# Tuning a nanobody against a putative pterin-4-alpha-carbinolamine dehydratase

The target, from unclassified Alphaproteobacteria and possibly one domain of the protein: MNNFKNQKCKPCSTKTPKMENSEIRKNLFLLNNWALNDSKDMIYKKFKFKNFSDSLNFVNLVGALAENEGHHPDISLGYGYCLIMIHTHAIKGLSLNDFILATKIDTINLD

The starting nanobody: QVQLVEYGGGSVQAGGYLRLSCVASGSVSRILLMGWYRQAPGKERELVASIIVEDSIKYADSVKGRFTISRDNAKNTVYLQMNSLKPEDTAVYYCAAYIRRGGFYLYWGQGTQVTVSS

Backbone model:
């Protein structure tokens, strides 16, 4: 169990250092079924649901969480699924915020 | 089904305080989000404060430092402490909750009037 759920996202600037590859792999290992893209600047996870309504409501909850944290994912929504893609645009890479947000998104989907 | 009921609205002088509560009852399984919204006459409904999973809290800029949201999970209740009230806080205040029950469901309360006179 990681400790990201107890942390808050912090503002980033273009001067915030990118997370190093070794730290990315360590933090990714602590997440539940999130993947890293080939460029190592985005983590992503596909969530599946029984219908479009559940997918849409999940997206709305992710949106509310993102607004509260001040850190926002890219989202692709379809019937029965939602692809969540998280990166730190200001640094064109990954920051601690990406892993904090990913962990909190996972708690929305717990039943 | 789930029912949300707001309590604590009323009339108060500017600079005063009120405490709202919202109680969720019925088939309440897992509450993912509870929040307060308000609507003044002729205006759109706006977020005032919300709490989502893992105590992620948001306030509207207009109420930061004056309003405090809190919850009591044992009672399925969310509170809004409103201090230093201003006439522009006059509105109907609504409670909302997202609840996970196999699927995801959004519920609204009936609203409670808050009136702040100068």
């Amino acid at each position: 169990m990681n400790n990201f759920k107890n942390q808050k996202c912090k503002p980033c600037s273009t001067k915030t250092p990118k997370m190093e590859n070794s730290e990315i792999r360590k933090n990714l290992f602590l997440l539940n079924n999130w993947a890293l893209n080939d460029s190592k600047d985005m983590i992503y996870k596909k969530f599946k649901f029984k219908n479009f309504s559940d997918s849409l409501n999940f997206v709305n909850l992710v949106g509310a969480l993102a607004e509260n944290e001040g850190h926002h994912p890219d989202i692709s929504l379809g019937y029965g699924y939602c692809l969540i893609m998280i990166h730190t645009h200001a640094i064109k890479g990954l920051s601690l915020n990406d892993f904090i947000l990913a962990t909190k998104i996972d708690t929305i989907n717990l039943d | 089904q789930v029912q949300l009921v707001e309590y604590g609205g009323g009339s108060v002088q500017a600079g005063g305080y009120l405490r709202l509560s919202c109680v969720a009852s019925g088939s309440v399984s897992r509450i993912l989000l509870m929040g307060w919204y308000r609507q003044a006459p002729g205006k759109e409904r706006e977020l005032v404060a919300s709490i989502i999973v893992e105590d992620s809290i948001k306030y509207a800029d207009s109420v930061k430092g004056r309003f405090t949201i809190s919850r009591d999970n044992a009672k399925n209740t969310v509170y809004l402490q409103m201090n230093s009230l201003k006439p522009e806080d006059t509105a109907v205040y609504y409670c909302a909750a997202y609840i996970r029950r196999g699927g995801f469901y959004l519920y609204w309360g009936q609203g409670t009037q808050v009136t702040v006179s100068s």

The site is largely helical. It includes the target's hydrophobic Phe58, Leu61, Leu65 and Ile108, its polar Asn57 and Asn68, and a terminal loop ending in Asp111. Numbering is sequential along each chain, with no antibody scheme, and all mutations are in the nanobody.

Every structure and every effect on binding here is computed, not measured. Each candidate is built from the best design so far and compared with it.

## 1. Leu33→Tyr/Phe104→Ile

Leu33 in CDR1 rests on target Leu61. Phe104 in CDR3 lies against target Phe49, Asp54, Asn57, Phe58 and Leu61, its backbone hydrogen-bonding to Asn57. What happens when one position gains a ring and the other loses one?

Result: The modelled interaction gets stronger, and both mutations are carried forward. Tyr33 still meets Leu61, while Ile104 keeps the backbone bond but packs only against Asn57 and Phe58. The nanobody's Glu54 and Ser56 lose touch with target Lys5 and Glu69, respectively. These contacts do not explain the gain, and neither mutation can take sole credit.

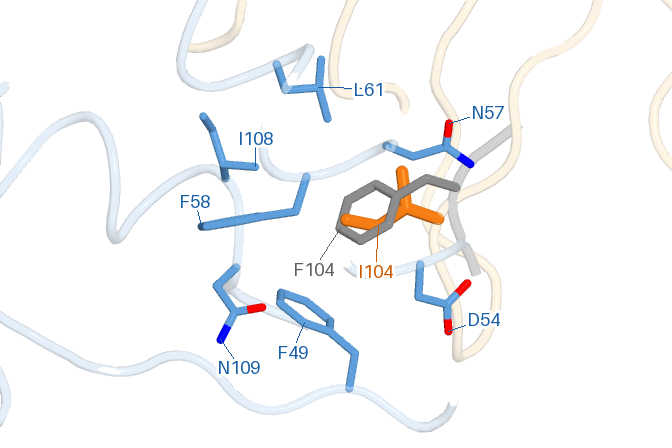
Phe104→Ile near target Asn57, Phe58 and Leu61, with the old side chain gray, the new one orange and target residues blue. The close-ups each come from a single predicted structure, whose polar contacts are dashed; the text counts only contacts that most of the models share.

## 2. Arg30→Trp/Ser56→Tyr

Arg30 in CDR1 hydrogen-bonds to the backbone of target Thr107 and Leu110 and leans on Leu110. Ser56 in CDR2 hydrogen-bonds to target Asn68. Can aromatics do these jobs?

Result: Predicted affinity decreases sharply, and no reliable complex emerges. Lost hydrogen bonds or added bulk at either position could be responsible.

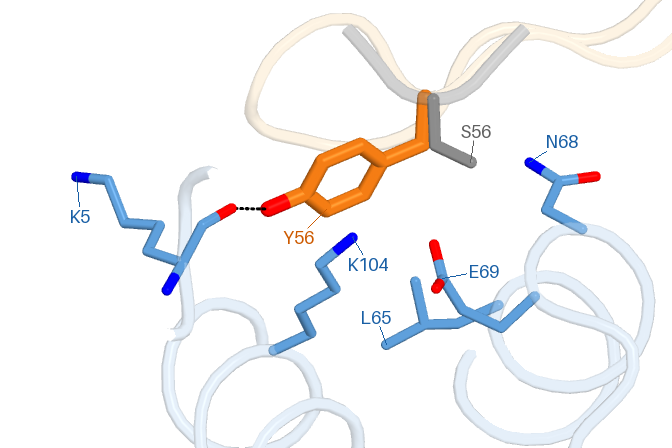
Ser56→Tyr beside target Leu65, Asn68 and Glu69.

## 3. Tyr98→Phe/Arg100→Ile

In CDR3, Tyr98 lies against target Asn57 and Leu61. Arg100 hydrogen-bonds to target Asn109 and forms a salt bridge with Asp111. How does a less polar loop fare?

Result: This candidate is expected to be a much weaker binder, with no dependable placement on the target. Isoleucine cannot form the salt bridge, though the missing tyrosine hydroxyl may also matter.

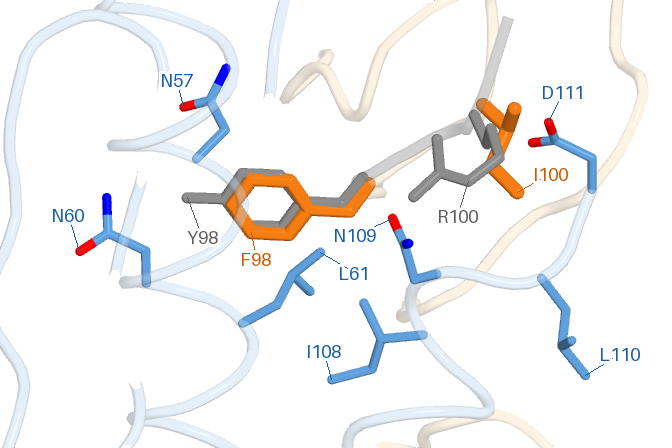
Tyr98→Phe/Arg100→Ile overlaid on the earlier design's pose, with target Asn57, Leu61, Asn109 and Asp111.

## 4. Arg30→Leu

Arg30 both packs against target Leu110 and bonds to the nearby backbone. What does a purely hydrophobic side chain do here?

Result: The mutation is predicted to be harmful. Leu30 only grazes Leu110, and the backbone bonds are gone. Arginine's reach and its ability to donate hydrogen bonds to carbonyl oxygens probably both count.

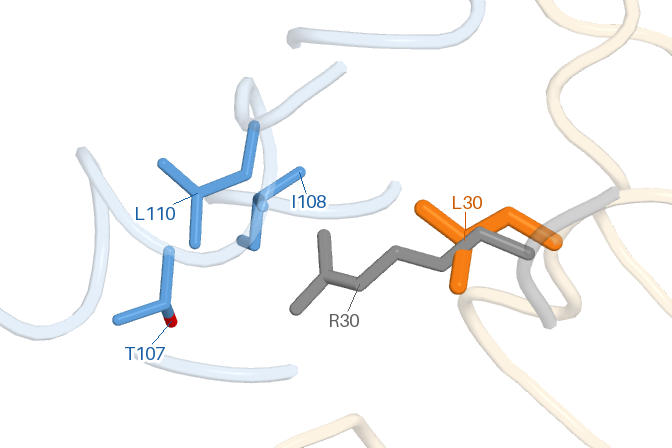
Arg30→Leu near target Thr107, Ile108 and Leu110.

## 5. Leu32→Asp

Leu32 in CDR1 sits against target Leu61. What follows from an acid of similar size?

Result: The modelled interaction gets far weaker, leaving the binding position uncertain. A short carboxylate beside a leucine likely gives up water without finding a polar partner.

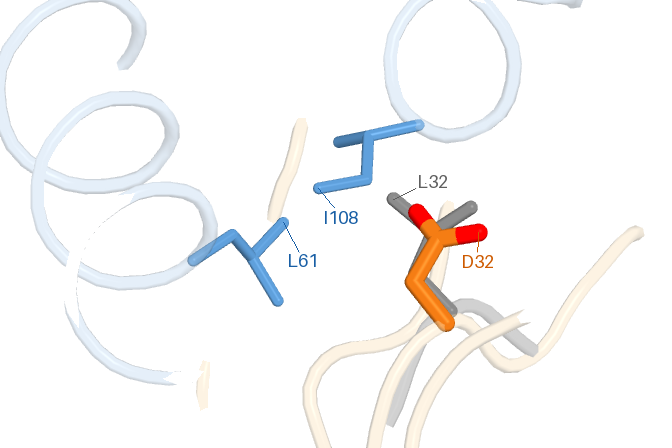
Leu32→Asp beside target Leu61 and Ile108.

## 6. Arg30→Ile/Tyr98→Phe

Arg30 holds the target backbone at Thr107 and Leu110, and Tyr98 covers target Asn57 and Leu61. What if both lose their polar groups?

Result: The pair is expected to hurt badly, and the nanobody cannot be placed with confidence. Losing arginine's bonds fits candidate 4, but the share due to Phe98 is unknown.

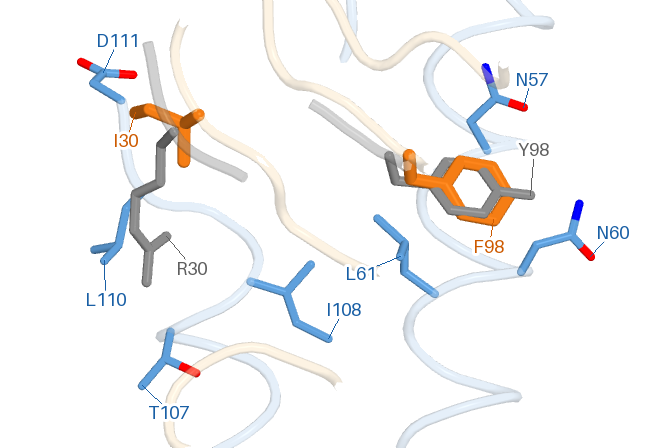
Arg30→Ile/Tyr98→Phe with target Asn57, Leu61, Thr107 and Leu110.

## 7. Tyr33→Gln

Tyr33 packs against target Leu61. Can a flexible amide stand in for the ring?

Result: Predicted affinity decreases steeply, with no trustworthy arrangement of the complex. Leu61 seems to need a broad nonpolar surface opposite it, which glutamine lacks.

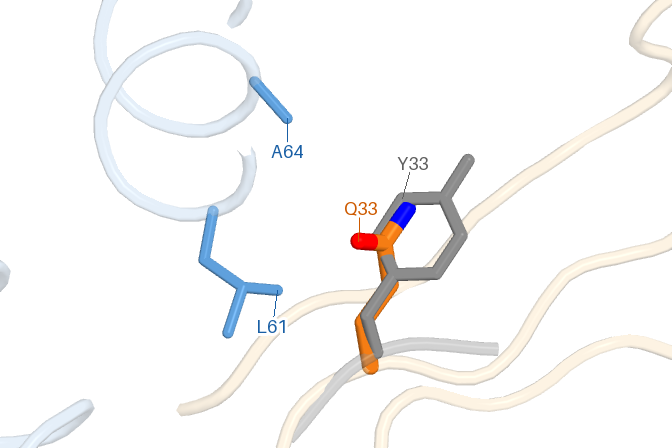
Tyr33→Gln beside target Leu61 and Ala64.

## 8. Arg30→Gln/Leu32→Tyr

Arg30 bonds to the backbone of target Thr107 and Leu110, while Leu32 touches target Leu61. How do a neutral hydrogen-bond donor and a larger ring compare?

Result: A much weaker binder is expected, and its orientation is unresolved. Glutamine may be too short or tyrosine too bulky; this candidate cannot separate the two.

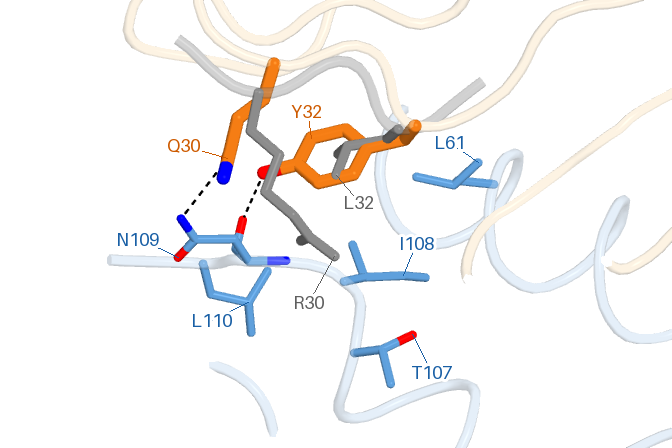
Arg30→Gln/Leu32→Tyr near target Leu61, Thr107 and Leu110.

## 9. Tyr98→Phe/Arg100→Val

Tyr98 contacts target Asn57 and Leu61, and Arg100 engages target Asn109 and Asp111. What if valine now accompanies the phenylalanine?

Result: These mutations are predicted to be very harmful, yielding no credible complex. As in candidate 3, the lost charge pair is a plausible cause, but Phe98 is again present.

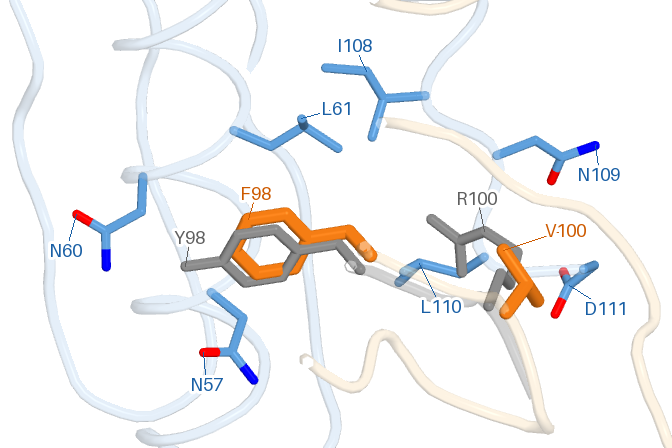
Tyr98→Phe/Arg100→Val with target Asn57, Leu61, Asn109 and Asp111.

## 10. Arg30→Met/Ile52→Val

Arg30 reaches target Thr107 and Leu110, and Ile52 in CDR2 lies on target Ala64 and Leu65. What comes of an uncharged chain at 30 and a shorter one at 52?

Result: The modelled interaction gets weaker. Val52 keeps both partners, whereas Met30 finds no lasting contact, making it the likelier cause. Other contacts shift too: the nanobody's Ser50 gains a bond to target Asn68, and Tyr98 leaves target Asn57.

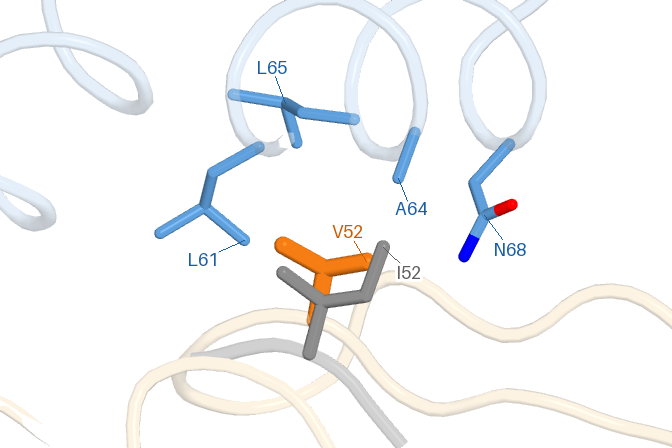
Ile52→Val beside target Ala64 and Leu65.

## 11. Leu32→Arg

Leu32 touches only target Leu61. What does a long, positive side chain bring?

Result: Predicted affinity decreases. Arg32 packs against target Leu61 and Ile108 and bonds to the backbone of Ile108 and Leu110. However, the nanobody's Arg30 trades its bonds at Thr107 and Leu110 for contact with Asp111. The two arginines may compete for one stretch of target backbone.

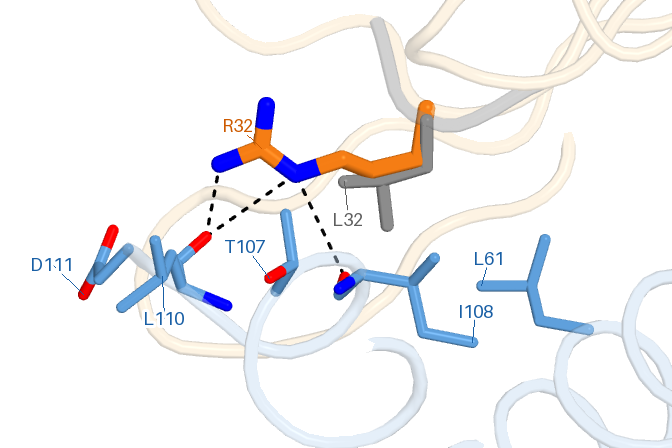
Leu32→Arg near target Leu61, Ile108 and Leu110.

## 12. Ile57→Pro/Arg100→Tyr

Ile57 in CDR2 only brushes target Asn68, while Arg100 pairs with target Asn109 and Asp111. How are a rigid proline and a polar ring received?

Result: This combination is expected to hurt greatly, and no convincing binding mode appears. The salt bridge is forfeited again, this time with Tyr98 intact, although proline could also distort CDR2.

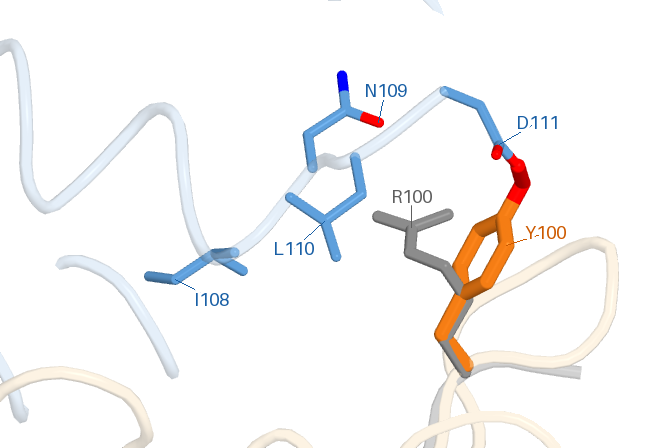
Arg100→Tyr near target Asn109 and Asp111.

## 13. Leu32→Ala/Val53→Ala

Leu32 rests on target Leu61, and Val53 in CDR2 on target Ile108. What does trimming both do?

Result: The modelled interaction gets much weaker. Ala32 still touches Leu61, but Ala53 hardly reaches Ile108, which the nanobody's Ile52 now contacts. The smaller side chains probably leave this hydrophobic patch underfilled.

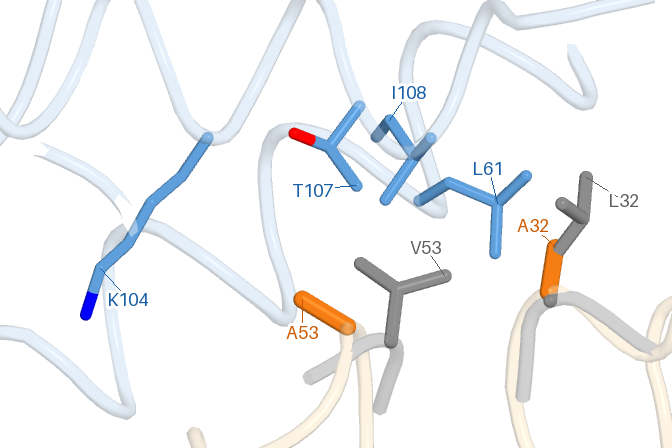
Leu32→Ala/Val53→Ala beside target Leu61 and Ile108.

## 14. Arg30→Pro

Arg30 extends to the backbone of target Thr107 and Leu110. What if a residue that stiffens the loop takes its place?

Result: The candidate is expected to be a weaker binder. Pro30 has no persistent partner. New packing by Tyr33 on target Ala64, and by Glu54 on target Lys5 and Thr107, apparently does not repay the lost hydrogen bonds.

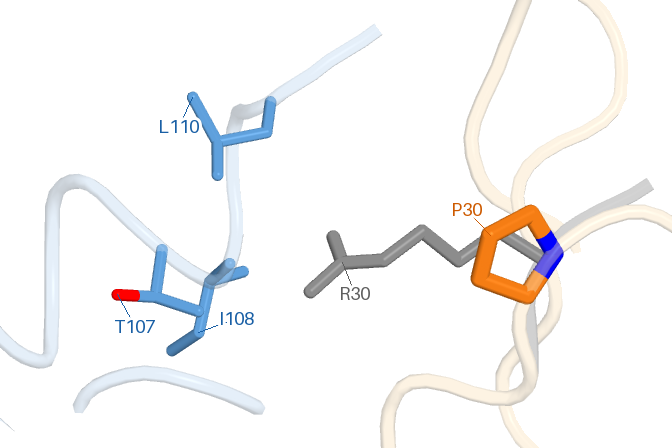
Arg30→Pro near target Thr107, Ile108 and Leu110.

## 15. Lys58→Gly

Lys58 in CDR2 lies against target Asn68. What happens with no side chain at all?

Result: The mutation is predicted to be helpful and joins the best design so far. Gly58 scarcely meets Asn68, but the nanobody's Ser50 now hydrogen-bonds to it, and Tyr33 reaches target Ala64. Removing the lysine may let the nanobody settle closer to this helix.

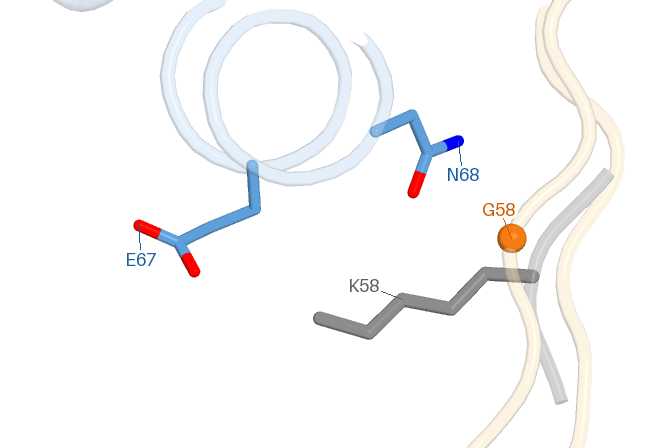
Lys58→Gly beside target Glu67 and Asn68.

## 16. Ser56→Lys/Gly103→Ser

Ser56 hydrogen-bonds to target Asn68, and Gly103 in CDR3 skims target Lys50 and Asp54. How do larger polar residues fit?

Result: Predicted affinity decreases greatly. Lys56 packs against target Leu65 and Lys104, bringing like charges together. Ser103 bonds to target Asp54, but the nanobody's Ile104 loses its backbone bond there, and Ser50 loses Asn68. Repulsion may contribute, though neither mutation is tested alone.

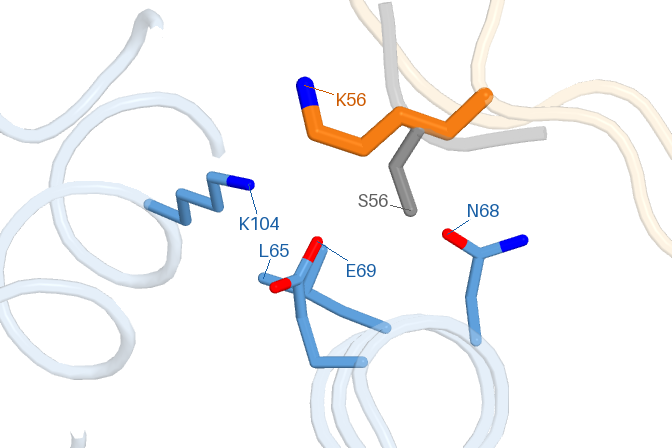
Ser56→Lys near target Leu65, Asn68 and Lys104.

## 17. Leu32→Trp/Gly103→Trp

Leu32 contacts target Leu61, while Gly103 makes marginal contact with target Lys50 and Asp54. What does the largest side chain do at both positions?

Result: The pair is predicted to be severely harmful, with no well-defined complex. Crowding at either position is a reasonable guess.

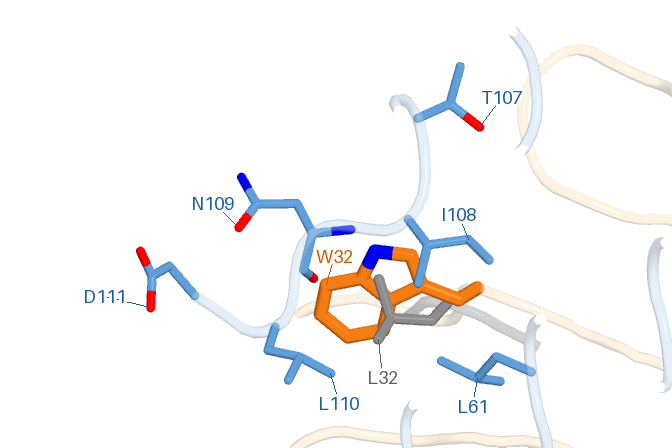
Leu32→Trp near target Leu61, Ile108 and Leu110.

## 18. Tyr33→Leu/Val53→Gly

Tyr33 now spans target Leu61 and Ala64, and Val53 meets target Ile108. What comes of restoring the original leucine and removing the valine side chain?

Result: The modelled interaction gets weaker. Leu33 keeps only Leu61, and Gly53 makes no stable contact. Reduced hydrophobic coverage at either position could explain it.

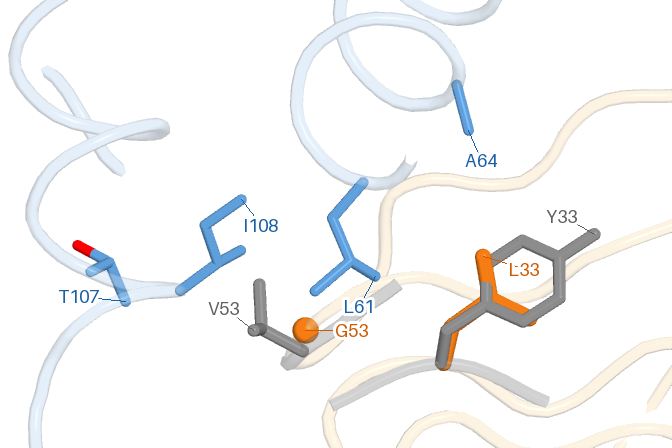
Tyr33→Leu/Val53→Gly with target Leu61, Ala64 and Ile108.

## 19. Asp55→Val

Asp55 in CDR2 has only a faint contact with target Asn6. What does a branched hydrophobic residue do instead?

Result: Predicted affinity increases, and the mutation is kept. Val55 packs against target Leu65, Lys104 and Thr107. The nanobody's Ile52 gains target Ile108, Arg30 packs on Leu110, and Glu54 forms a salt bridge with Lys5, although the Tyr33–Ala64 and Ser50–Asn68 contacts lapse. Valine probably extends the nonpolar interface where the acid contributed little.

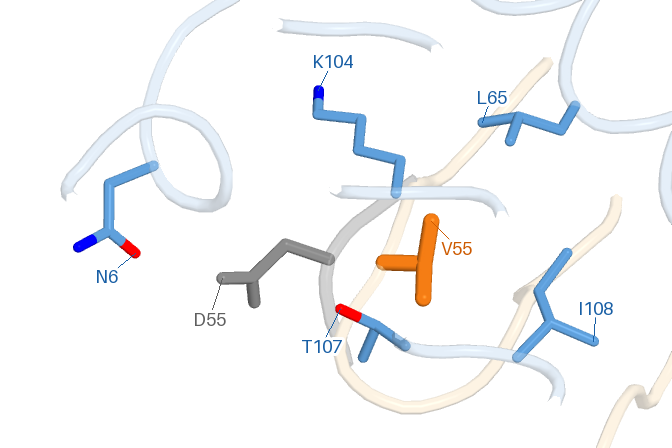
Asp55→Val beside target Leu65, Lys104 and Thr107.

## The final design

Candidate 19 is the best overall, carrying Leu33→Tyr/Asp55→Val/Lys58→Gly/Phe104→Ile. Its interface is modelled with confidence, and it is expected to be a much stronger binder than the start.

Its sequence: QVQLVEYGGGSVQAGGYLRLSCVASGSVSRILYMGWYRQAPGKERELVASIIVEVSIGYADSVKGRFTISRDNAKNTVYLQMNSLKPEDTAVYYCAAYIRRGGIYLYWGQGTQVTVSS

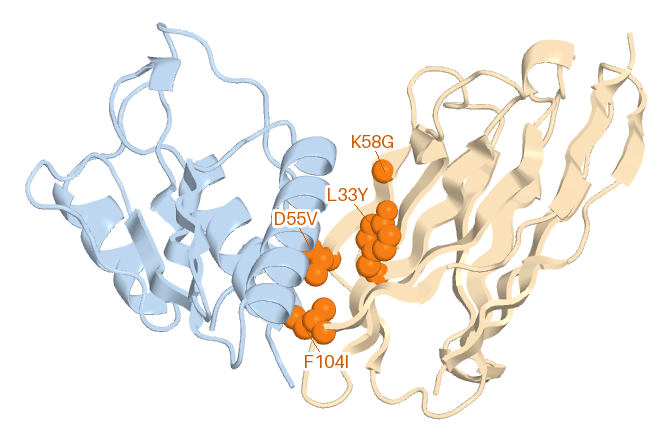
The final complex, with the target pale blue, the nanobody pale orange and the side chains that differ from the start as orange spheres.

## What this target wants

The predictions favor a hydrophobic center. The nanobody's Leu32, Tyr33 and Tyr98 cover target Leu61, while Ile52 and Val55 cover the surface around target Leu65. Ile104 packs against target Asn57 and Phe58, its backbone bonding to Asp54 and Asn57.

Around that center, they favor matched polar partners: Arg30 for the target backbone near Leu110, Arg100 for target Asn109 and Asp111, Ser56 for target Asn68, and Glu54 for target Lys5. Glycine does better than lysine at nanobody position 58.

Single mutations argue against replacing Arg30 with leucine or proline, charging position 32, or putting glutamine at 33. Paired mutations suggest, less firmly, avoiding the loss of Arg100 or Tyr98, smaller residues at 53, bulk at 32 or 103, and a positive charge at 56 near the target's Lys104.